User: The target is hypoxanthine phosphoribosyltransferase: MRETDLGADLESVLITKEEIDAKLEELAAKIDAAYADKELLLVGVLKGAVMVMADLARALSSPVTMDWMAVSSYGAGTQSSGVVRILKDLDVDIKGRHVLIVEDIIDSGLTLSWLLSNLGSREPASIRVCTLLRKPDAAKVDIDVEWVGFDIPNEFVVGYGLDYAEKYRNLPFVGTLAPHVYSD

The starting design is a 67-residue minibinder: EEENLSDDMREIVKDILEFLANYYGDELTPEEKRMIKRIVREAENGDGGPEVLDAFFDLIERIVQRR

The predicted pose of the binder on its target:
Amino acid sequence: MRETDLGADLESVLITKEEIDAKLEELAAKIDAAYADKELLLVGVLKGAVMVMADLARALSSPVTMDWMAVSSYGAGTQSSGVVRILKDLDVDIKGRHVLIVEDIIDSGLTLSWLLSNLGSREPASIRVCTLLRKPDAAKVDIDVEWVGFDIPNEFVVGYGLDYAEKYRNLPFVGTLAPHVYSD
Amino acid sequence: EEENLSDDMREIVKDILEFLANYYGDELTPEEKRMIKRIVREAENGDGGPEVLDAFFDLIERIVQRR
């Protein structure tokens, strides 16, 4: 899908495909250096992290193991407790392993906070976080994120696996939606 | 014993494969396109168990690691 296919729904291209590719190469080089001589397990949370996991894994110089989780919020729409239900847990035992959580976007940090606590209780050798996007102004918890691609404003973003109402996910870039798409 | 995928997981599998098919389009090989169709059908039918999920992740890694 191209920018011109969206018509008036797209307000702007915030981060181009080329900028994403360049950033992921930069992040991959830093991650390769940090995990030199170590076996790395990448963990992504379905569905949004699929693209960043794919592109980051290809940019890394060393072979990595990938695993995935699928979770849902407990009690639709609530963020009060950060309780989630695991729909699909990791296939890999992470005890003693070096784990890197790969996220597409961190906004409130509540899901990530839960994930760090849950996976940390499984006694990995290390656990760190890489995210392509972060909304620092949306944060509700303080989380140490080792690698951040782009800090972005607190706006509705789509593309590169990010959707709004199950649309726009397949844009190869990160864009903002015109207000008439999401406002009333 | 072996269990079928939950309704939530079947929807996740279908949504991701449809997304990948749209995103990569003609960059996918004919074999990859056939695998997508098969896995989506098996997820929709509700008869698939862990084998459907294994096939799904194998396909993702195949698409992801191709250069």

How does it sit on the target?

Model: It uses helices 1 and 3. Along helix 1, M9 lies against the target's A70, L87 and K88, I12 and I16 against its L46 and K47, and F19 against a patch around its V50, M51 and R169. Binder D8 and D15 form salt bridges with target R85 and K47, respectively. On helix 3, F57 meets the target's L46, W68 and K88, and V64 its A54 and R58.

These structures and all the effects on binding are computed, not measured, and may be mistaken.

User: What does the binder mutation D15E do?

Model: D15 pairs with target K47, close to the like charge of target E166. Lengthening it is predicted to be neutral, so the starting design remains the current lead. E15 keeps the bridge and adds one to target R169, but approaches target D163, whose repulsion may cancel the gain.

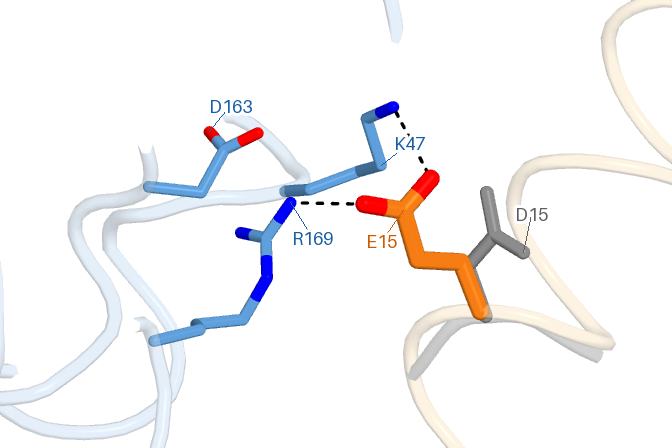
D15E, with the old side chain in gray, the new one in orange, and target K47, D163 and R169 in blue. Throughout, dashed lines are the polar contacts of just the one model drawn; the text follows the consensus of the predictions, so the two can differ.

User: What about M9F with E11D?

Model: M9 rests on target A70, L87 and K88, while E11 has no consistent partner. Predicted affinity is lower. This variant cannot be placed reliably on the target, so there are no contacts to explain the loss or assign it to either mutation.

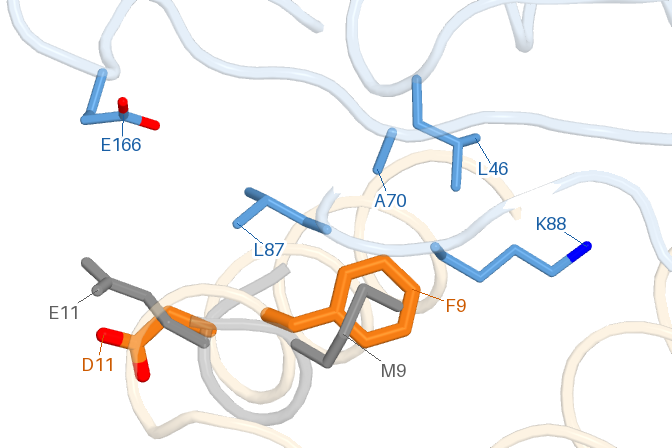
M9F and E11D, with target L46, A70, L87, K88 and E166.

User: And F19Y, Y24D and R67Q together?

Model: F19 covers target V50, M51, G161, R169 and N170. Y24 grazes target M51 and R58, and R67, at the binder's tail, leans on that arginine. Computed binding goes down. Y19 hydrogen-bonds to the backbone of target G161 but leaves V50, D24 bonds to the backbone of target M1, and Q67 disengages. Lost packing may outweigh the new contacts, which include a bridge from binder D26 to target R58.

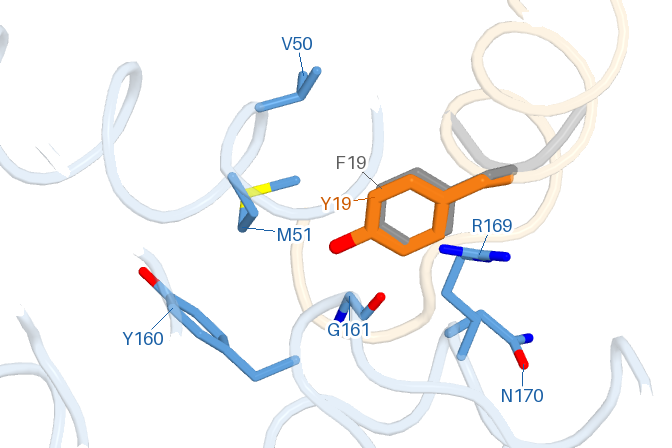
F19Y among target V50, M51, Y160, G161, R169 and N170.

User: I12 touches target L46 and K47. How does I12M fare?

Model: It is predicted to diminish binding. M12 keeps both partners and also reaches target A70, so the contacts don't explain the result. Possibly flexible methionine costs more to hold still than branched isoleucine.

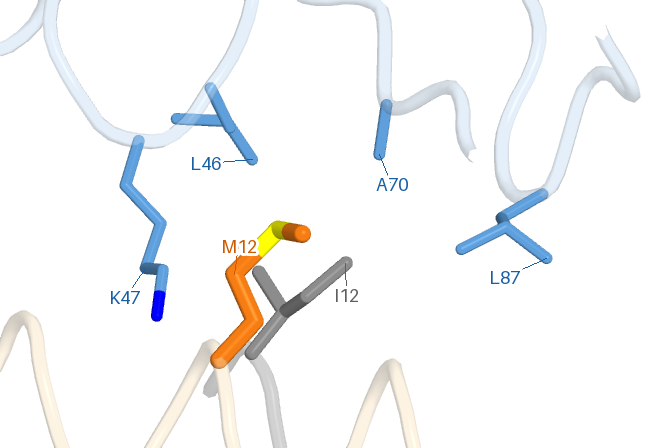
I12M beside target L46, K47, A70 and L87.

User: What happens with D8A, D15Y and E61Q?

Model: D8 bridges to target R85 and touches L87, D15 bridges to target K47, and E61 lies on target M66. Predicted affinity decreases sharply, and no dependable bound arrangement emerges. Removing the acids that pair with the target's positive charges is a plausible cause, though no mutation is isolated.

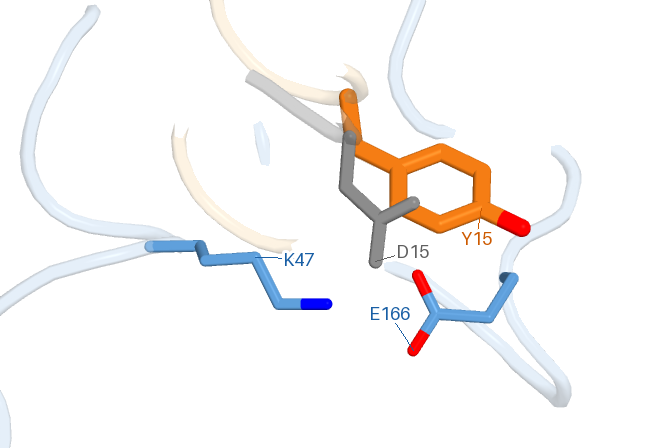
D15Y near target K47 and E166.

User: What if F19, on the patch around target M51, is changed alone, as F19I?

Model: Predicted affinity is higher, and this variant becomes the current lead. I19 retains target M51, R169 and N170 but gives up V50 and G161. Nearby, binder Y23 leaves target N170, Y23 and Y24 both hydrogen-bond to target D55, and binder E27 bridges to target R58. The smaller side chain may let this end of helix 1 settle more favorably.

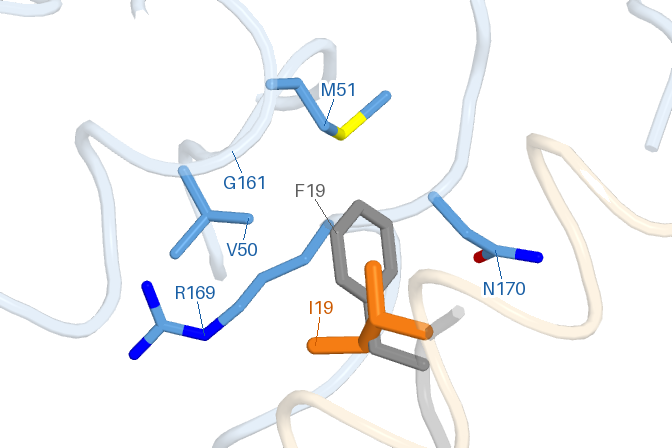
F19I with target V50, M51, G161, R169 and N170.

User: Y23 now touches target M51 and P172 and bonds to D55. What does Y23N do?

Model: Computed binding is essentially unchanged, so the current lead keeps Y23. N23 still touches target M51 and bonds to the backbone of N170 instead, while binder Y24 gains packing against target R58. The exchanges may roughly balance.

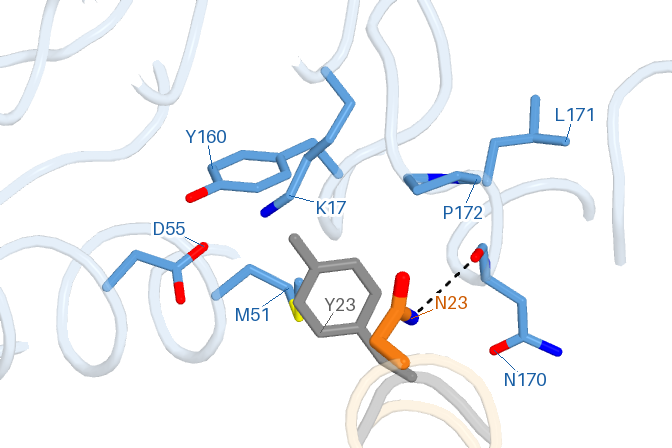
Y23N with target residues including M51, D55, N170 and P172.

User: How about I16W with F56I?

Model: I16 sits against target L46, K47 and V50, and F56, on helix 3, just brushes that leucine. Computed binding goes down steeply, with no trustworthy placement of the binder. Tryptophan may be too large for the middle of the interface, although F56I could also disturb the binder's own packing.

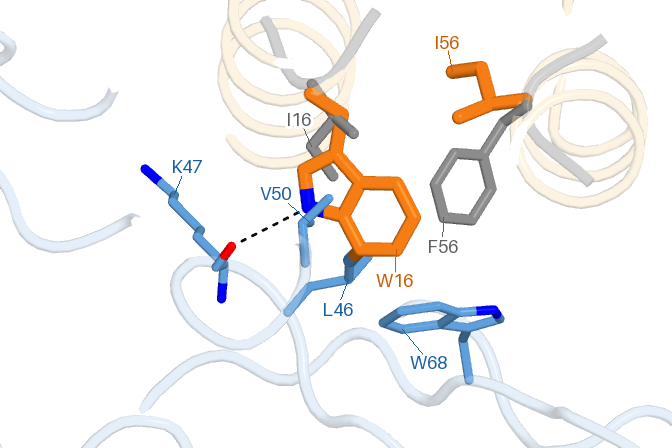
I16W and F56I, with target L46, K47, V50 and W68.

User: E27 forms a salt bridge with target R58. What is the effect of E27R?

Model: It is predicted to be strongly deleterious. R27 finds no lasting partner, and binder V64 also loses its packing against target R58. The charge reversal probably turns attraction to that arginine into repulsion.

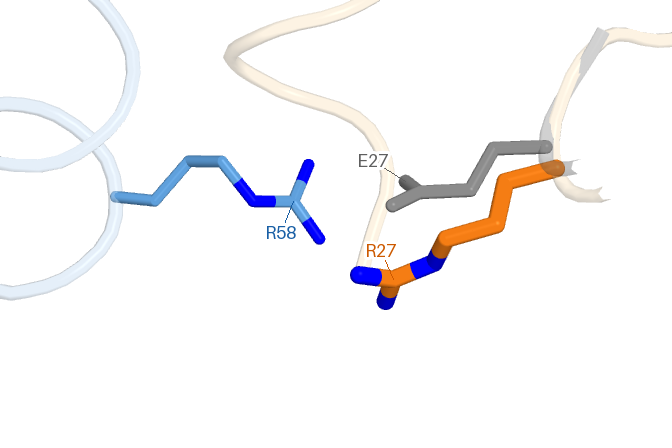
E27R beside target R58.

User: And D15H with F57D?

Model: D15 bridges to target K47 near E166, and F57 lies on target W68 and K88. Predicted affinity stays about level, and neither mutation is kept. H15 hydrogen-bonds to target K47 and touches E166, D57 sits near the like charge of target D91, and binder D8 slips off target L87. Relief of repulsion at position 15 might offset the lost ring, or both positions may simply be tolerant.

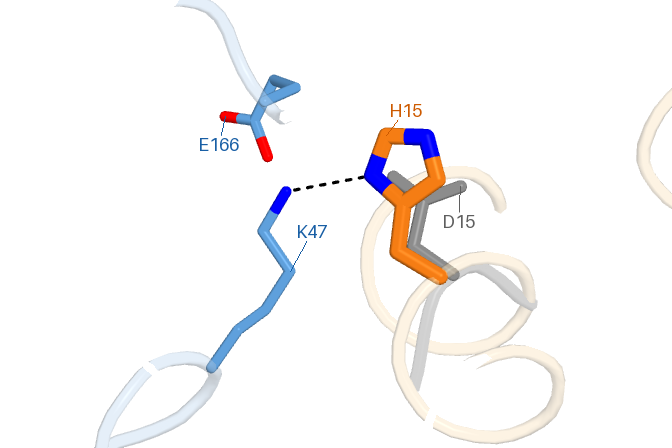
D15H with target K47 and E166.

User: What does I16V do, where I16 meets target L46, K47 and V50?

Model: It is predicted to leave binding much as it is, so I16 stays. V16 holds target K47 and V50 but not L46, and the binder's contacts around target R58 shuffle. Isoleucine's extra reach appears dispensable.

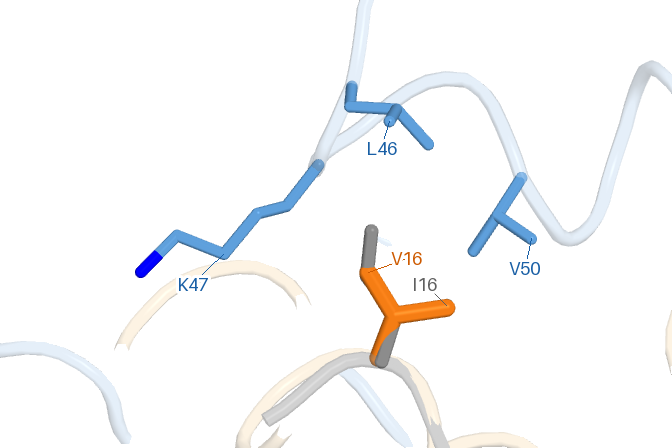
I16V against target L46, K47 and V50.

User: What about L20I with E27D?

Model: L20 only skims target V50, while E27 pairs with target R58. Predicted affinity decreases. Neither new residue keeps a stable contact. Aspartate preserves the charge but may be too short to reach the arginine, and L20I may contribute too.

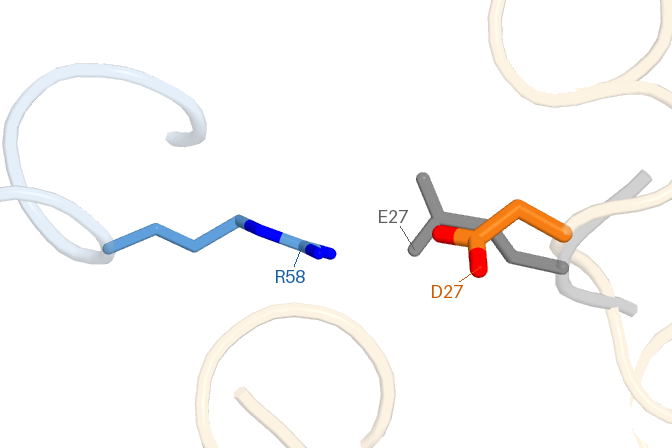
E27D near target R58.

User: Binder V64 now nestles among target A54, A57, R58 and M66. How does V64Y fare?

Model: Predicted affinity is much lower. Y64 touches target M53, A54, M66 and W68 and bonds to the backbone of V50, but leaves A57 and R58. Despite the new contacts, fitting a large ring where valine sat probably strains the seating of helix 3.

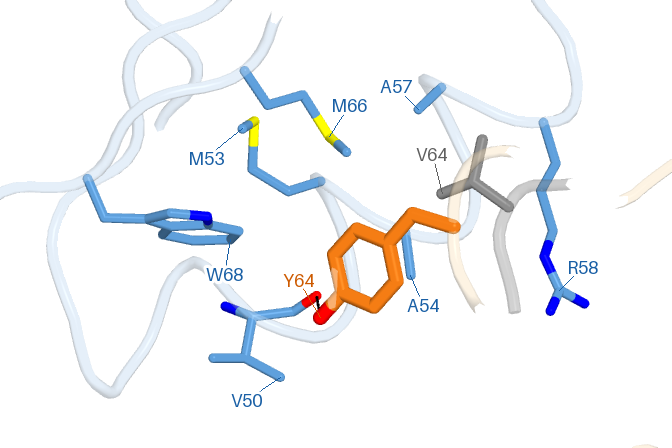
V64Y among target V50, M53, A54, A57, R58, M66 and W68.

User: And I12L, V64F and R66K together?

Model: I12 lies on target L46 and K47, binder V64 occupies the site just described, and R66 has only glancing contact with target R58. The combination is predicted to diminish binding greatly. Its position on the target is too uncertain to read contacts from. Crowding by a ring at position 64 would agree with V64Y, but the other mutations may share responsibility.

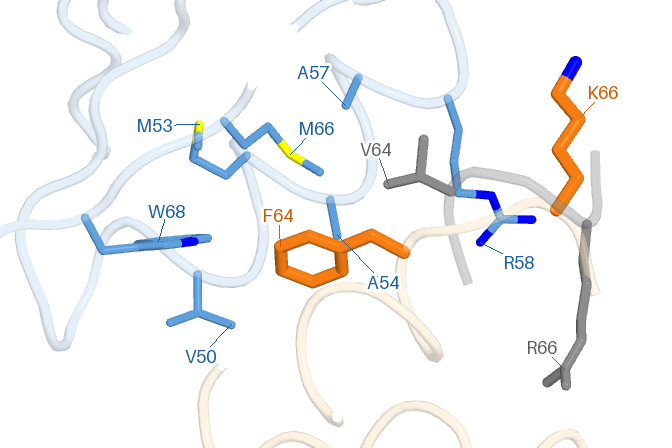
V64F and R66K, with target residues including A54, A57, R58 and M66.

User: What happens with I16T, Y24F and D54K?

Model: I16 touches target L46, K47 and V50, Y24 hydrogen-bonds to target D55, and D54 has no regular partner. Computed binding goes up, and all three join F19I in the current lead. T16 keeps only target V50, F24 lies against target A54 and R58, and K54 stays unengaged. Binder I63 and Q65 gain hydrogen bonds, while binder V64 loses some packing. Dropping the hydroxyl may let ring 24 sit better on the target's helix, but its share cannot be separated.

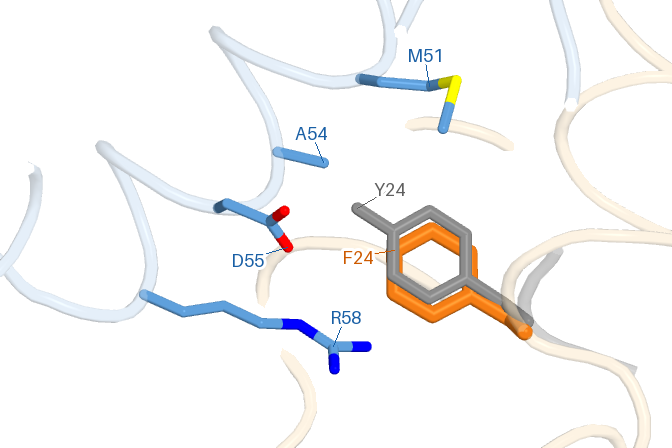
Y24F with target M51, A54, D55 and R58.

User: How about Q65Y with R67L?

Model: Q65 bonds to the backbone of the target's V64, and R67 both touches target R58 and bonds to its backbone. The pair is predicted to be deleterious. Y65 keeps its bond and adds target M66, whereas L67 keeps only the packing. Binder F24, E27 and I63 all lose interactions with target R58, which probably accounts for the decline.

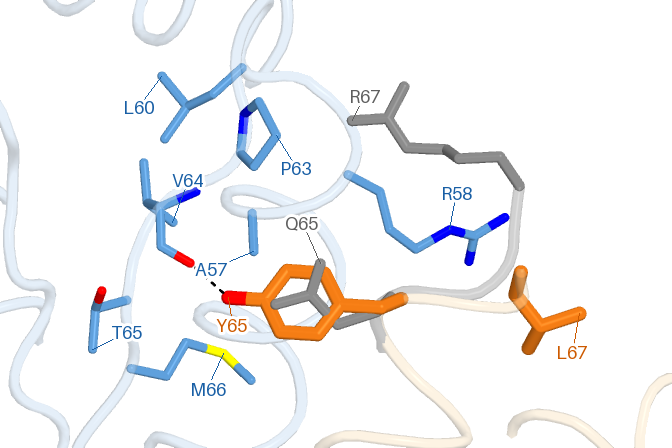
Q65Y and R67L, with target residues including R58, V64 and M66.

User: And Y23K with Q65M?

Model: Y23 now hydrogen-bonds to target K17 and D55 and touches M51, D55 and P172, while Q65 has that backbone bond. This variant is predicted to boost binding and becomes the current lead. K23 stays on target M51 and forms a salt bridge with D55, and M65 packs against target V64 and M66. Either the charge pairing or the added nonpolar contact could be responsible.

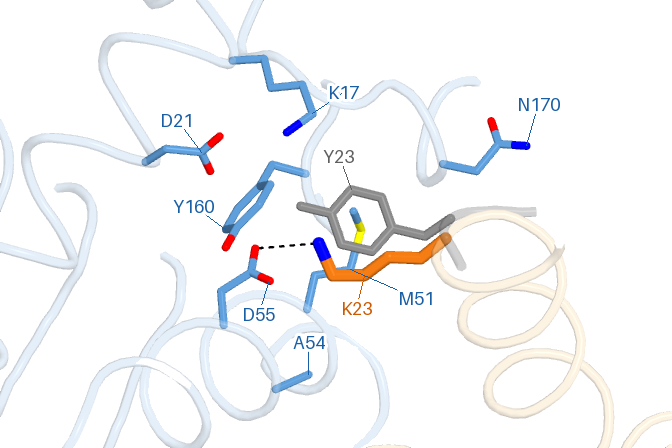
Y23K with target residues including K17, M51 and D55.

User: What do D8E, M9Q and E27R do?

Model: D8 is at the fringe of target L87, M9 rests on target L87 and K88, and E27 bridges to target R58. Computed binding goes down markedly. E8 engages target S72, R85 and L87, and Q9 bonds to the backbone of that leucine, but R27 has no partner. Since E27R alone carries a large predicted penalty, it is the likeliest cause.

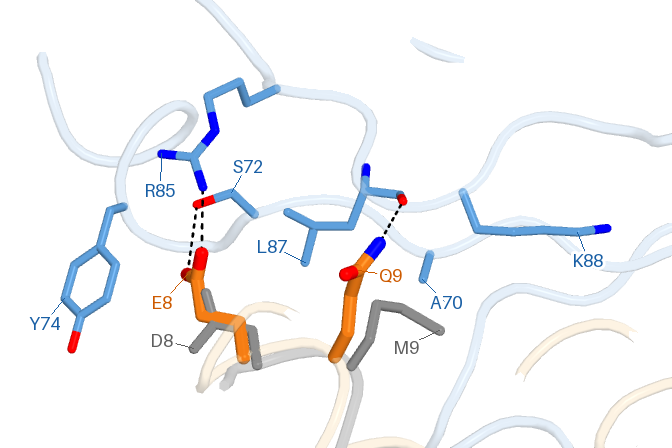
D8E and M9Q, with target A70, S72, Y74, R85, L87 and K88.

User: Which design is best overall, and what does this target want?

Model: The best carries I16T, F19I, Y23K, Y24F, D54K and Q65M, and its predicted affinity is far higher than the starting design's.

Its sequence is: EEENLSDDMREIVKDTLEILANKFGDELTPEEKRMIKRIVREAENGDGGPEVLKAFFDLIERIVMRR

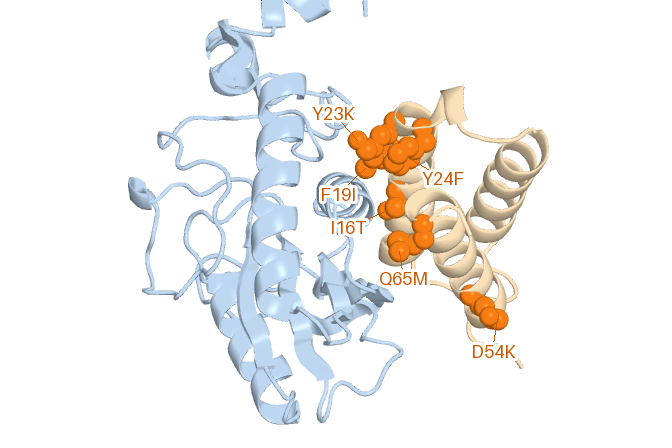
The final complex, with the target in pale blue, the binder in pale orange, and side chains that differ from the start as orange spheres.

The predictions favor a largely nonpolar face edged with complementary charges. On helix 1, M9 covers target L87 and K88, I12 covers target L46, and positions 16 and 19 meet target V50 and M51. Compact, branched side chains suit this stretch: isoleucine at 12 and 19, and isoleucine, valine or apparently threonine at 16. Of the retained mutations, only F19I shows its predicted benefit in isolation.

On helix 3, F56, F57 and I60 cover target L46 and W68, a small V64 fits against target A54 and M66, and M65 extends the packing.

The best-supported charge pair is binder E27 with target R58, an arginine that binder F24 also lies against. Binder K23 pairs with target D55 and binder D15 with target K47, though both positions accept some other polar residues.

The predictions disfavor arginine at 27, tyrosine at 64 and methionine at 12. Combined mutations also suggest avoiding a shorter acid at 27, tryptophan at 16, phenylalanine at 64, and changes at the tail that loosen the contacts around target R58.